The target is an acylphosphatase from Bacillales.

Target sequence: MLVRYKAIVLGKVQGVGFRYFTQHEALKHHINGTVRNLDDGSVEIDAEGEREDIARFIQAVKKGPMFSKVQEIKINKQEDTKHYTSFTIAY

Starting nanobody, numbered sequentially along the chain: EVQLVESGGGLVQAGGSLRLFCAASGFTDDLFISAWLRQAPGKRREWVATIYIDGSTEYADSVKDRFTISRDNAKNTVSLQMNSLKPEDTAIYFCARTNSVVDGWSEENADYWGQGTQVTVSS

Predicted starting complex, target first:
């Protein structure tokens, strides 16, 4: 069953390869959607997939790449799906 | 309106077992970190167990190997199986949840709390 979650990643997460790390993890966990930097220094992930895959994906993202420091990920379920066909870095 | 409601508390003899339930209603989200905490008379509330969004679990040393936290997504409940109960397990037990994924449980991260259920373990 397809569900969609938005996640806001807080911490030292910009300028450290975080978006590319996230894209790699999304492919591994069968997640479609987007990742982008926000103006406040956080990263937004829009993730679409099976509920269990999203749960594992978010836990993997919590680890982050070398030189990142993920302090918190705030997750919120979305009422709609966008039917993403890939996982892309948005700007 | 969102609610967490604990149930399953009661009086039990030392060495006995109880199963607590935390029923959630009004939530549209189904991914949360959920935890049980407890507060004995005259003491601070202490963390007992956590279940993370991926199903992994973590326990306080005082309850490890005796308590098991689990989640039933179909019923939107979190439960705490308590075995080999001791008088020092006597407390009001609270469930809590958060949509913030962090390392370890923190009370300041809890977004929702239940009202609690009393567990009394007689010697």
């Amino acid at each position: 069953m397809l569900v969609r979650y938005k996640a806001i990643v807080l911490g030292k997460v910009q300028g450290v390869g975080f978006r590319y790390f996230t894209q790699h993890e999304a492919l591994k966990h069968h997640i479609n959607g987007t990742v982008r930097n926000l103006d406040d220094g956080s990263v937004e992930i829009d993730a679409e997939g099976e509920r269990e895959d999203i749960a594992r994906f978010i836990q993997a993202v919590k680890k982050g790449p070398m030189f990142s420091k993920v302090q918190e990920i705030k997750i919120n379920k979305q009422e709609d799906t966008k039917h993403y066909t890939s996982f892309t870095i948005a700007y | 309106e969102v609610q967490l409601v604990e149930s399953g508390g009661g009086l039990v003899q030392a060495g006995g077992s109880l199963r607590l339930f935390c029923a959630a209603s009004g939530f549209t989200d189904d991914l949360f970190i959920s935890a049980w905490l407890r507060q004995a008379p005259g003491k601070r509330r202490e963390w007992v167990a956590t279940i993370y969004i991926d199903g992994s679990t973590e326990y306080a040393d005082s309850v490890k190997d005796r308590f098991t936290i689990s989640r039933d997504n179909a019923k939107n409940t979190v439960s705490l199986q308590m075995n080999s109960l001791k008088p020092e397990d006597t407390a009001i037990y609270f469930c809590a949840r958060t949509n913030s994924v962090v390392d370890g449980w923190s009370e300041e991260n809890a977004d929702y709390w239940g009202q609690g259920t009393q567990v009394t373990v007689s010697s």

All the structures and binding outcomes here come from computation, and none has been measured.

We begin with I53V+N99T+D103P, which ranks far lower than the starting nanobody. Before the changes, binder I53 in CDR2 lies against target A55, I58, Q59 and I75. In CDR3, N99 hydrogen-bonds to target I75 and N76, and D103 forms a salt bridge with target K62. The variant cannot be placed reliably, so we cannot see which contacts survive. The start remains our working design.

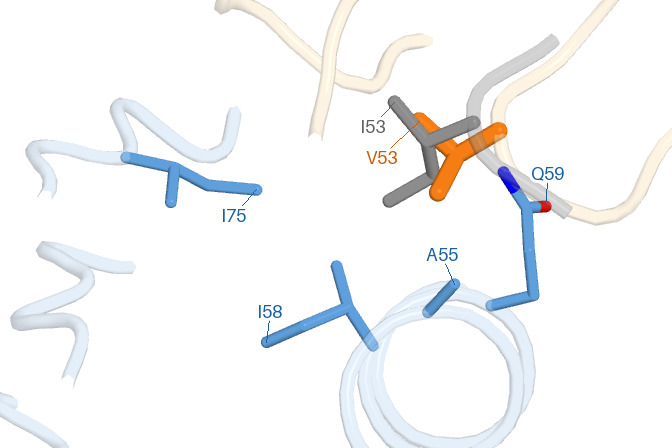
I53V near target A55, I58, Q59 and I75, with the old side chain gray, the new one orange and target residues blue. Each close-up shows one of several predicted models, with close polar atoms joined by dashes; the discussion ignores those that don't recur across predictions.

With D30N+L31V+I53L+S100G, the modelled interaction gets much weaker. Asparagine lacks the charge that pairs binder D30, in CDR1, with target R51 and K77. Valine shortens the side chain resting on target Y5, R51 and A55, and glycine has no hydroxyl to offer target E72. Without a dependable structure, all remain suspects.

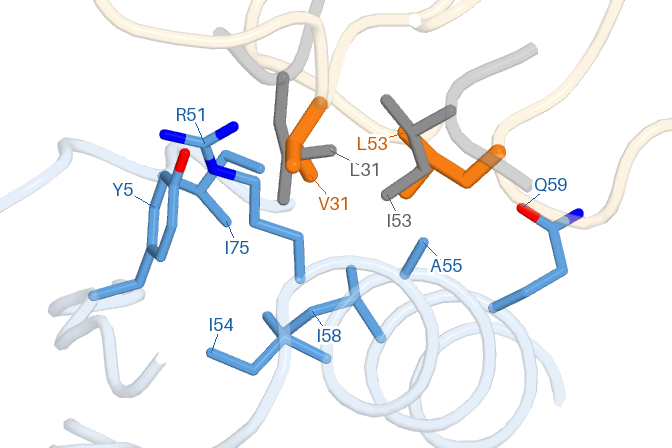
L31V and I53L among target Y5, R51, A55, I58 and Q59.

D29Y+D30S+Y52R+N99P is expected to be a far weaker binder, and its position is uncertain. Binder N99 pairs backbone to backbone with target I75, on a strand. Proline has no backbone NH and could disrupt that pairing, although losing the charge of binder D30 may matter too.

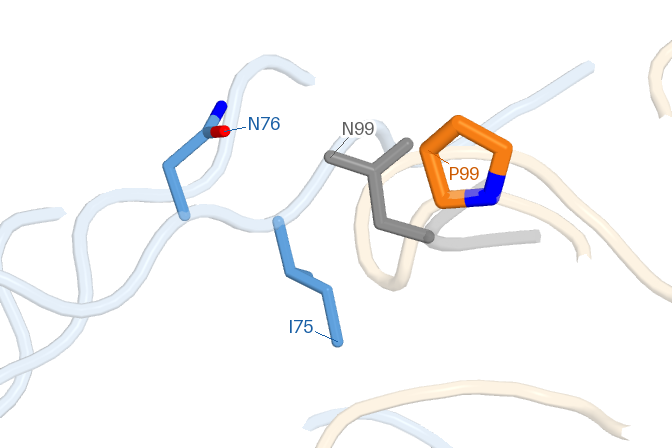
N99P, laid onto the earlier pose, beside target I75 and N76.

Next, D54T+N99S+D103I ranks far lower. Isoleucine cannot keep the salt bridge to target K62, serine may fall short of target N76, and threonine puts a branch beside target Q59. These are inferences, since no convincing complex emerges.

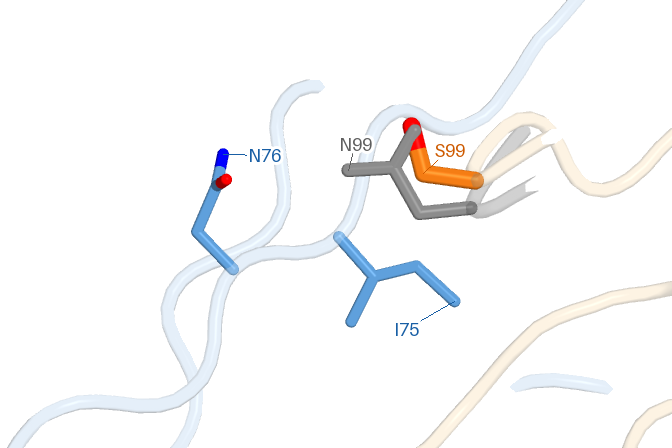
N99S next to target I75 and N76.

The modelled interaction also gets much weaker with D29W+L31F+D103S. Large rings replace binder D29, which meets target K77, and binder L31, which nestles against target Y5, R51 and A55. Crowding is plausible, but the placement is too uncertain to show it.

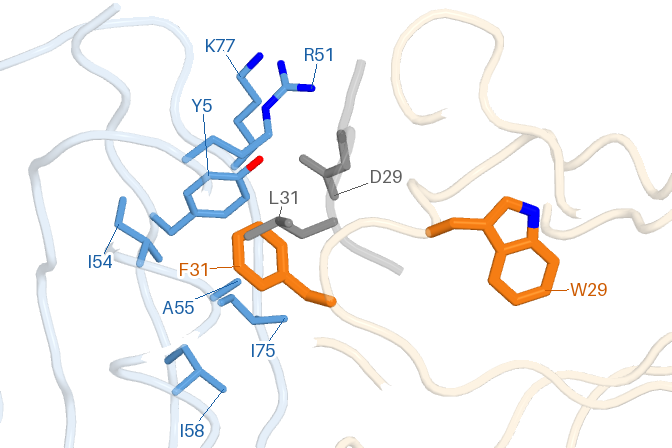
L31F and D29W near target Y5, R51, A55 and K77.

D29L+N99M+V101W+V102S ranks far below the working design, with no settled binding mode. Binder N99 and V101 make backbone hydrogen bonds to target I75 and I73, respectively. Larger side chains could in principle keep those bonds, but may push the loop out of line.

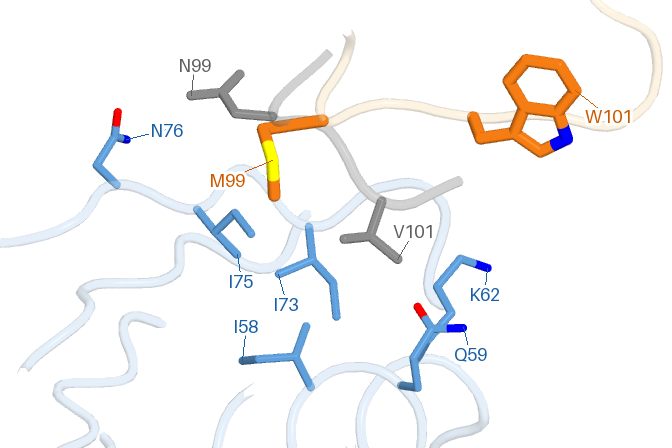
V101W and N99M, overlaid on the earlier pose, with target I58, K62, I73 and I75.

Now take D30Y+L31M+N99M+S100V, expected to be a much weaker binder. Mostly hydrophobic groups replace polar ones that engage target R51, K77, N76 and E72. That may leave these residues without suitable partners, though there is no trustworthy structure to check.

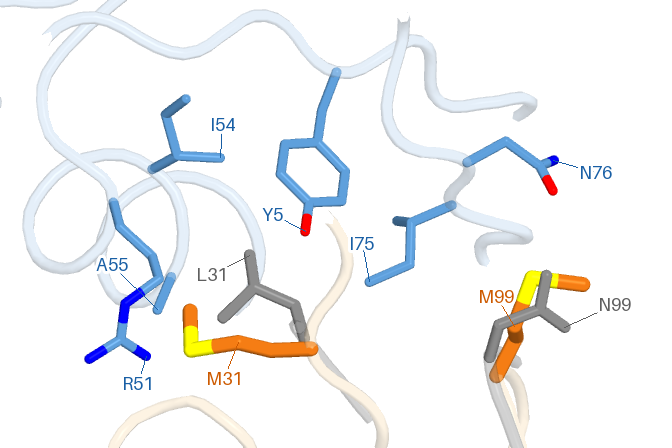
N99M and L31M, placed on the earlier pose, near target Y5, R51, I75 and N76.

D29V+N99V+S100K ranks far lower. You might expect lysine to suit the acidic target E72, but binder S100 already hydrogen-bonds there, and a long side chain may not fit. The valines also remove polar groups near target K77 and N76. The binding geometry is unresolved.

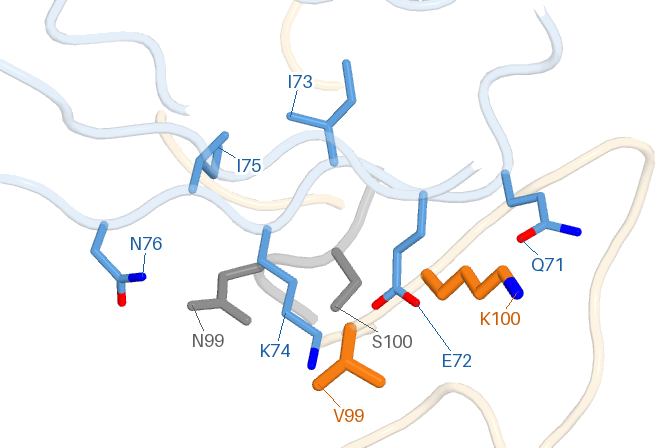
N99V and S100K, superimposed on the earlier pose, along target E72, K74, I75 and N76.

With D54E+S100G+V101I, the modelled interaction gets far weaker. The side chains facing target Q59 and K62 grow only a little, while glycine gives up serine's bond to target E72 and may loosen CDR3. No reliable placement helps us separate these effects.

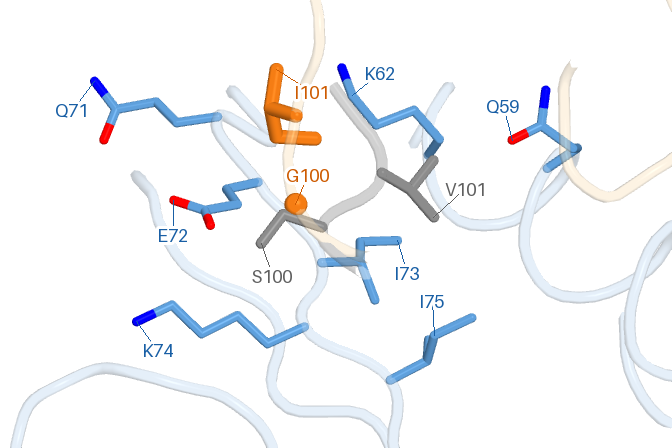
V101I and S100G, laid onto the earlier pose, near target K62, E72 and I73.

S56T+V102T+A110V ranks higher and becomes the working design. Binder T102 rests against target E72 as valine did, and its similar shape with an added hydroxyl may suit that charged neighbor. Binder positions 56 and 110 make no lasting target contact before or after, so the contacts do not really explain the gain.

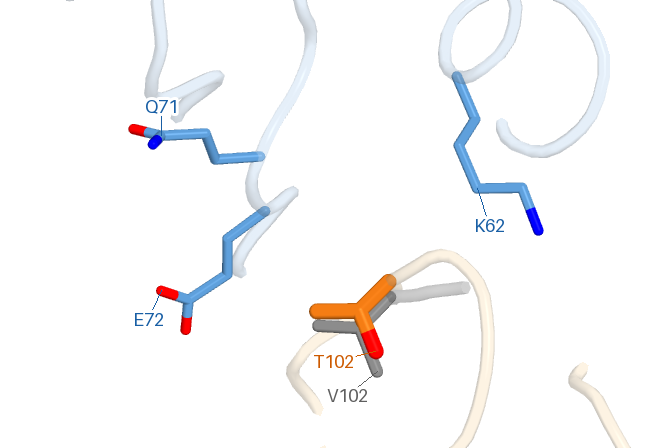
V102T beside target K62, Q71 and E72.

On this background, D29S+D30S+I53W+N109P is expected to be a far weaker binder. Serine cannot retain the salt bridge from binder D30 to target K77, and tryptophan may be too large against the target helix at A55, I58 and Q59. The complex is too uncertain to confirm either idea.

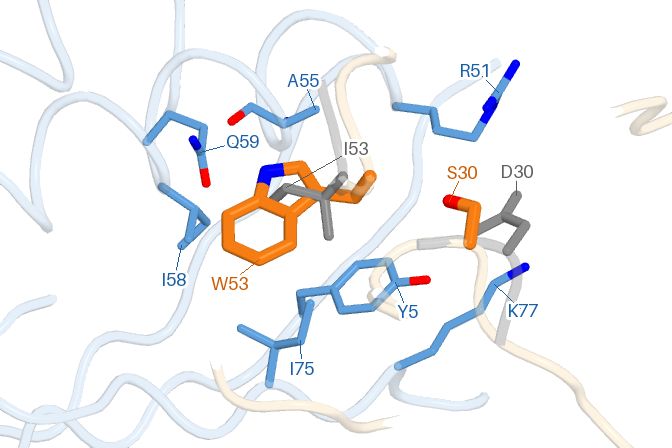
I53W and D30S, overlaid on the earlier pose, with target Y5, R51, A55, Q59 and K77.

Y52W+D103P+N109L makes the modelled interaction much stronger, and we carry all three changes forward. Binder L109 now sits against target E72, which asparagine only grazed, while binder W52 still just brushes target Q59. Proline trades the salt bridge for light contact with target K62, V70 and Q71, and may stiffen CDR3 usefully. Elsewhere, binder D54 gains contact with target A55, and binder V101 with target I58. Notice that D103P was also in our first variant: a group's outcome is no verdict on each member.

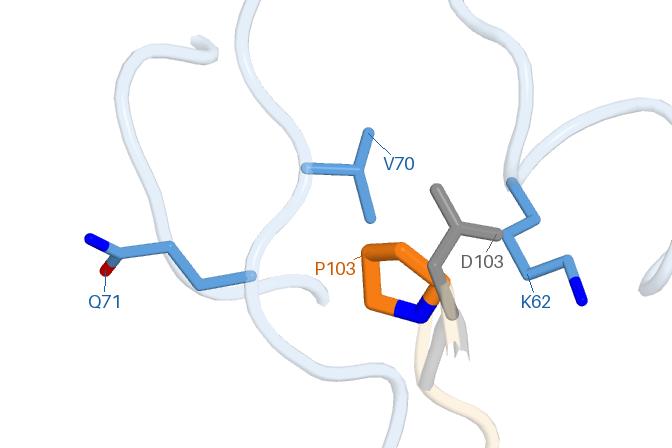
D103P near target K62, V70 and Q71.

F32Y+I53V+N99T+S106R ranks higher again, giving a new working design. Binder T99 keeps the backbone pairing with target I75 and adds hydrogen bonds to that residue's backbone and to target K74. Binder R106 reaches the backbone of target Q71, where serine made no steady contact. These gains may outweigh the smaller binder V53 losing touch with target I58 and I75. Binder position 32 stays out of steady contact.

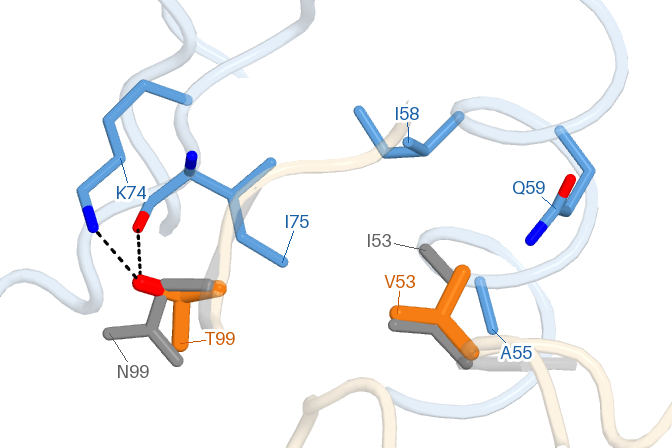
I53V and N99T with target A55, I58, Q59, K74 and I75.

W52Y+V53I+T99N+P103D, which restores starting residues, is expected to be a weaker binder. Isoleucine regains target I58 and I75, and aspartate recovers the salt bridge to target K62. However, the hydrogen bond to target K74 disappears, as do proline's contact with target Q71 and that of binder D54 with target R56. Recovering a charge pair is apparently not enough.

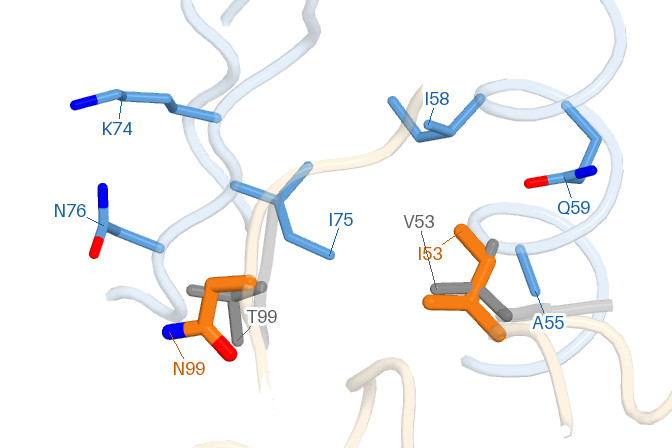
V53I and T99N among target A55, I58, Q59, K74 and I75.

For L31F+T99N+T102L, the modelled interaction gets much weaker. Binder L31 fits among target Y5, R51, I54 and A55, where a ring may be awkward, and the binder loses the threonines facing target K74 and E72. No well-defined complex shows which matters most.

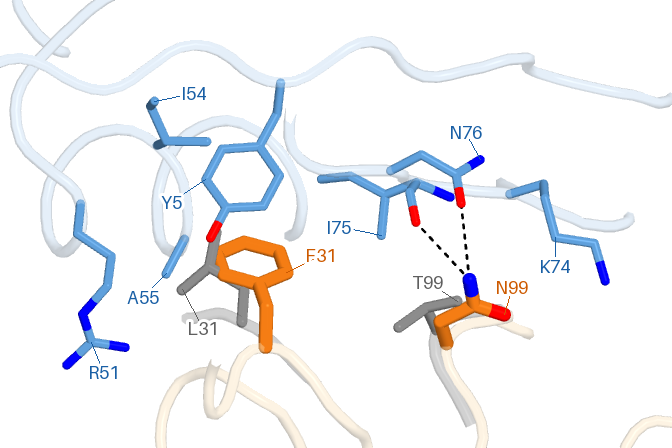
L31F and T99N near target Y5, R51, A55, K74 and I75.

T99N+P103R+L109N ranks lower. Backbone pairing with target I75 survives, but the hydrogen bond to target K74 goes. Binder N109 only skims target E72, and arginine exchanges proline's contact with target Q71 for a glancing approach to target K62, a like charge. Together these suggest a looser hold on the strand.

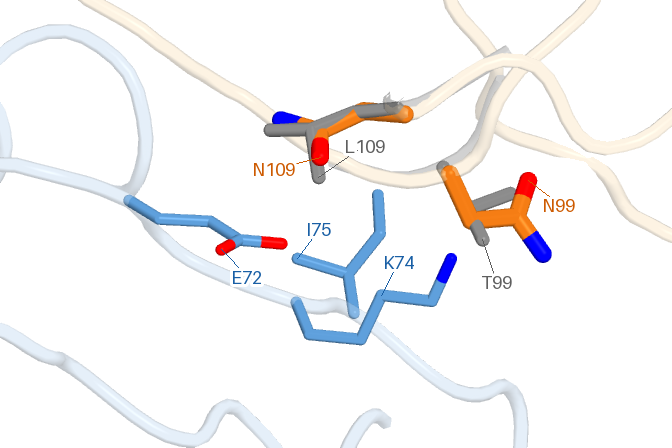
T99N and L109N beside target E72, K74 and I75.

W52Y+T102V+P103D is expected to be a far weaker binder. Tyrosine settles against target Q59 and the salt bridge to target K62 returns, yet binder position 102 loses the backbone hydrogen bond it has by now formed with that lysine. Proline's contact with target Q71 goes too. The milder drop with W52Y+V53I+T99N+P103D hints that binder T102 matters, without isolating it.

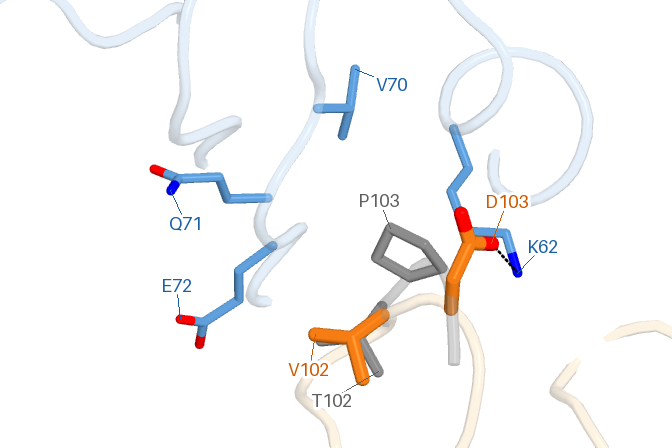
T102V and P103D with target K62, V70, Q71 and E72.

L31F+T99N+P103E ranks far lower. Phenylalanine reaches target I75 but loses leucine's backbone hydrogen bond to target Y5. Binder D29 gains contacts with target Y5 and K77 while binder D30 loses its salt bridge to K77, suggesting that CDR1 shifts. The bond to target K74 is also lost, and glutamate hardly engages target K62.

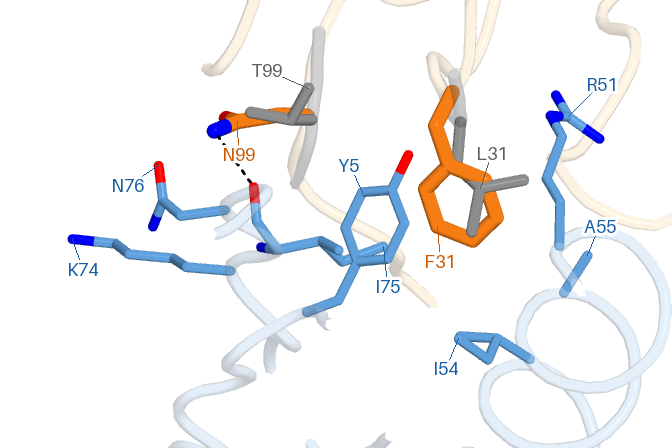
L31F and T99N among target Y5, I54, K74, I75 and N76.

The best design overall therefore carries F32Y+Y52W+I53V+S56T+N99T+V102T+D103P+S106R+N109L+A110V. It is expected to be a much stronger binder than the start, and its interface is predicted with confidence.

Final sequence: EVQLVESGGGLVQAGGSLRLFCAASGFTDDLYISAWLRQAPGKRREWVATIWVDGTTEYADSVKDRFTISRDNAKNTVSLQMNSLKPEDTAIYFCARTTSVTPGWREELVDYWGQGTQVTVSS

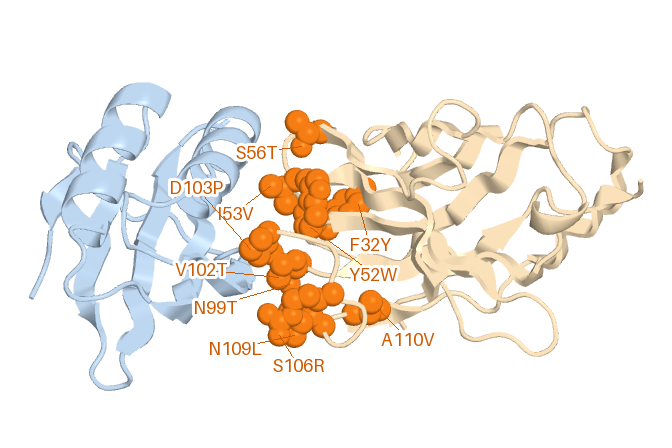
The whole final complex, with the target pale blue, the binder pale orange and side chains that differ from the start as orange spheres.

So what does this target want? The predictions favor a CDR3 that follows the target strand, with binder positions 99 and 101 pairing through their backbones with target I75 and I73. They favor small hydroxyl-bearing side chains here: threonine at 99 for target K74, and serine at 100 and threonine at 102 beside target E72. Valine at 101 meets target I58 and K62, proline at 103 and arginine at 106 meet target Q71, and leucine at 109 leans on target E72. The acidic binder D111 pairs with target K74.

In the other loops, the predictions favor an acid at binder position 30 for target K77, leucine at 31 between target Y5 and the helix, and a compact hydrophobic residue at 53, with aspartate at 54, against target A55 and Q59.

They disfavor combinations that put large rings at binder positions 31, 53 or 101, remove the charge at 30, or replace serine at 100. Nor do they reward variants that give up proline at 103 to recover the salt bridge. Because the changes always come in groups, each single-position preference remains an inference.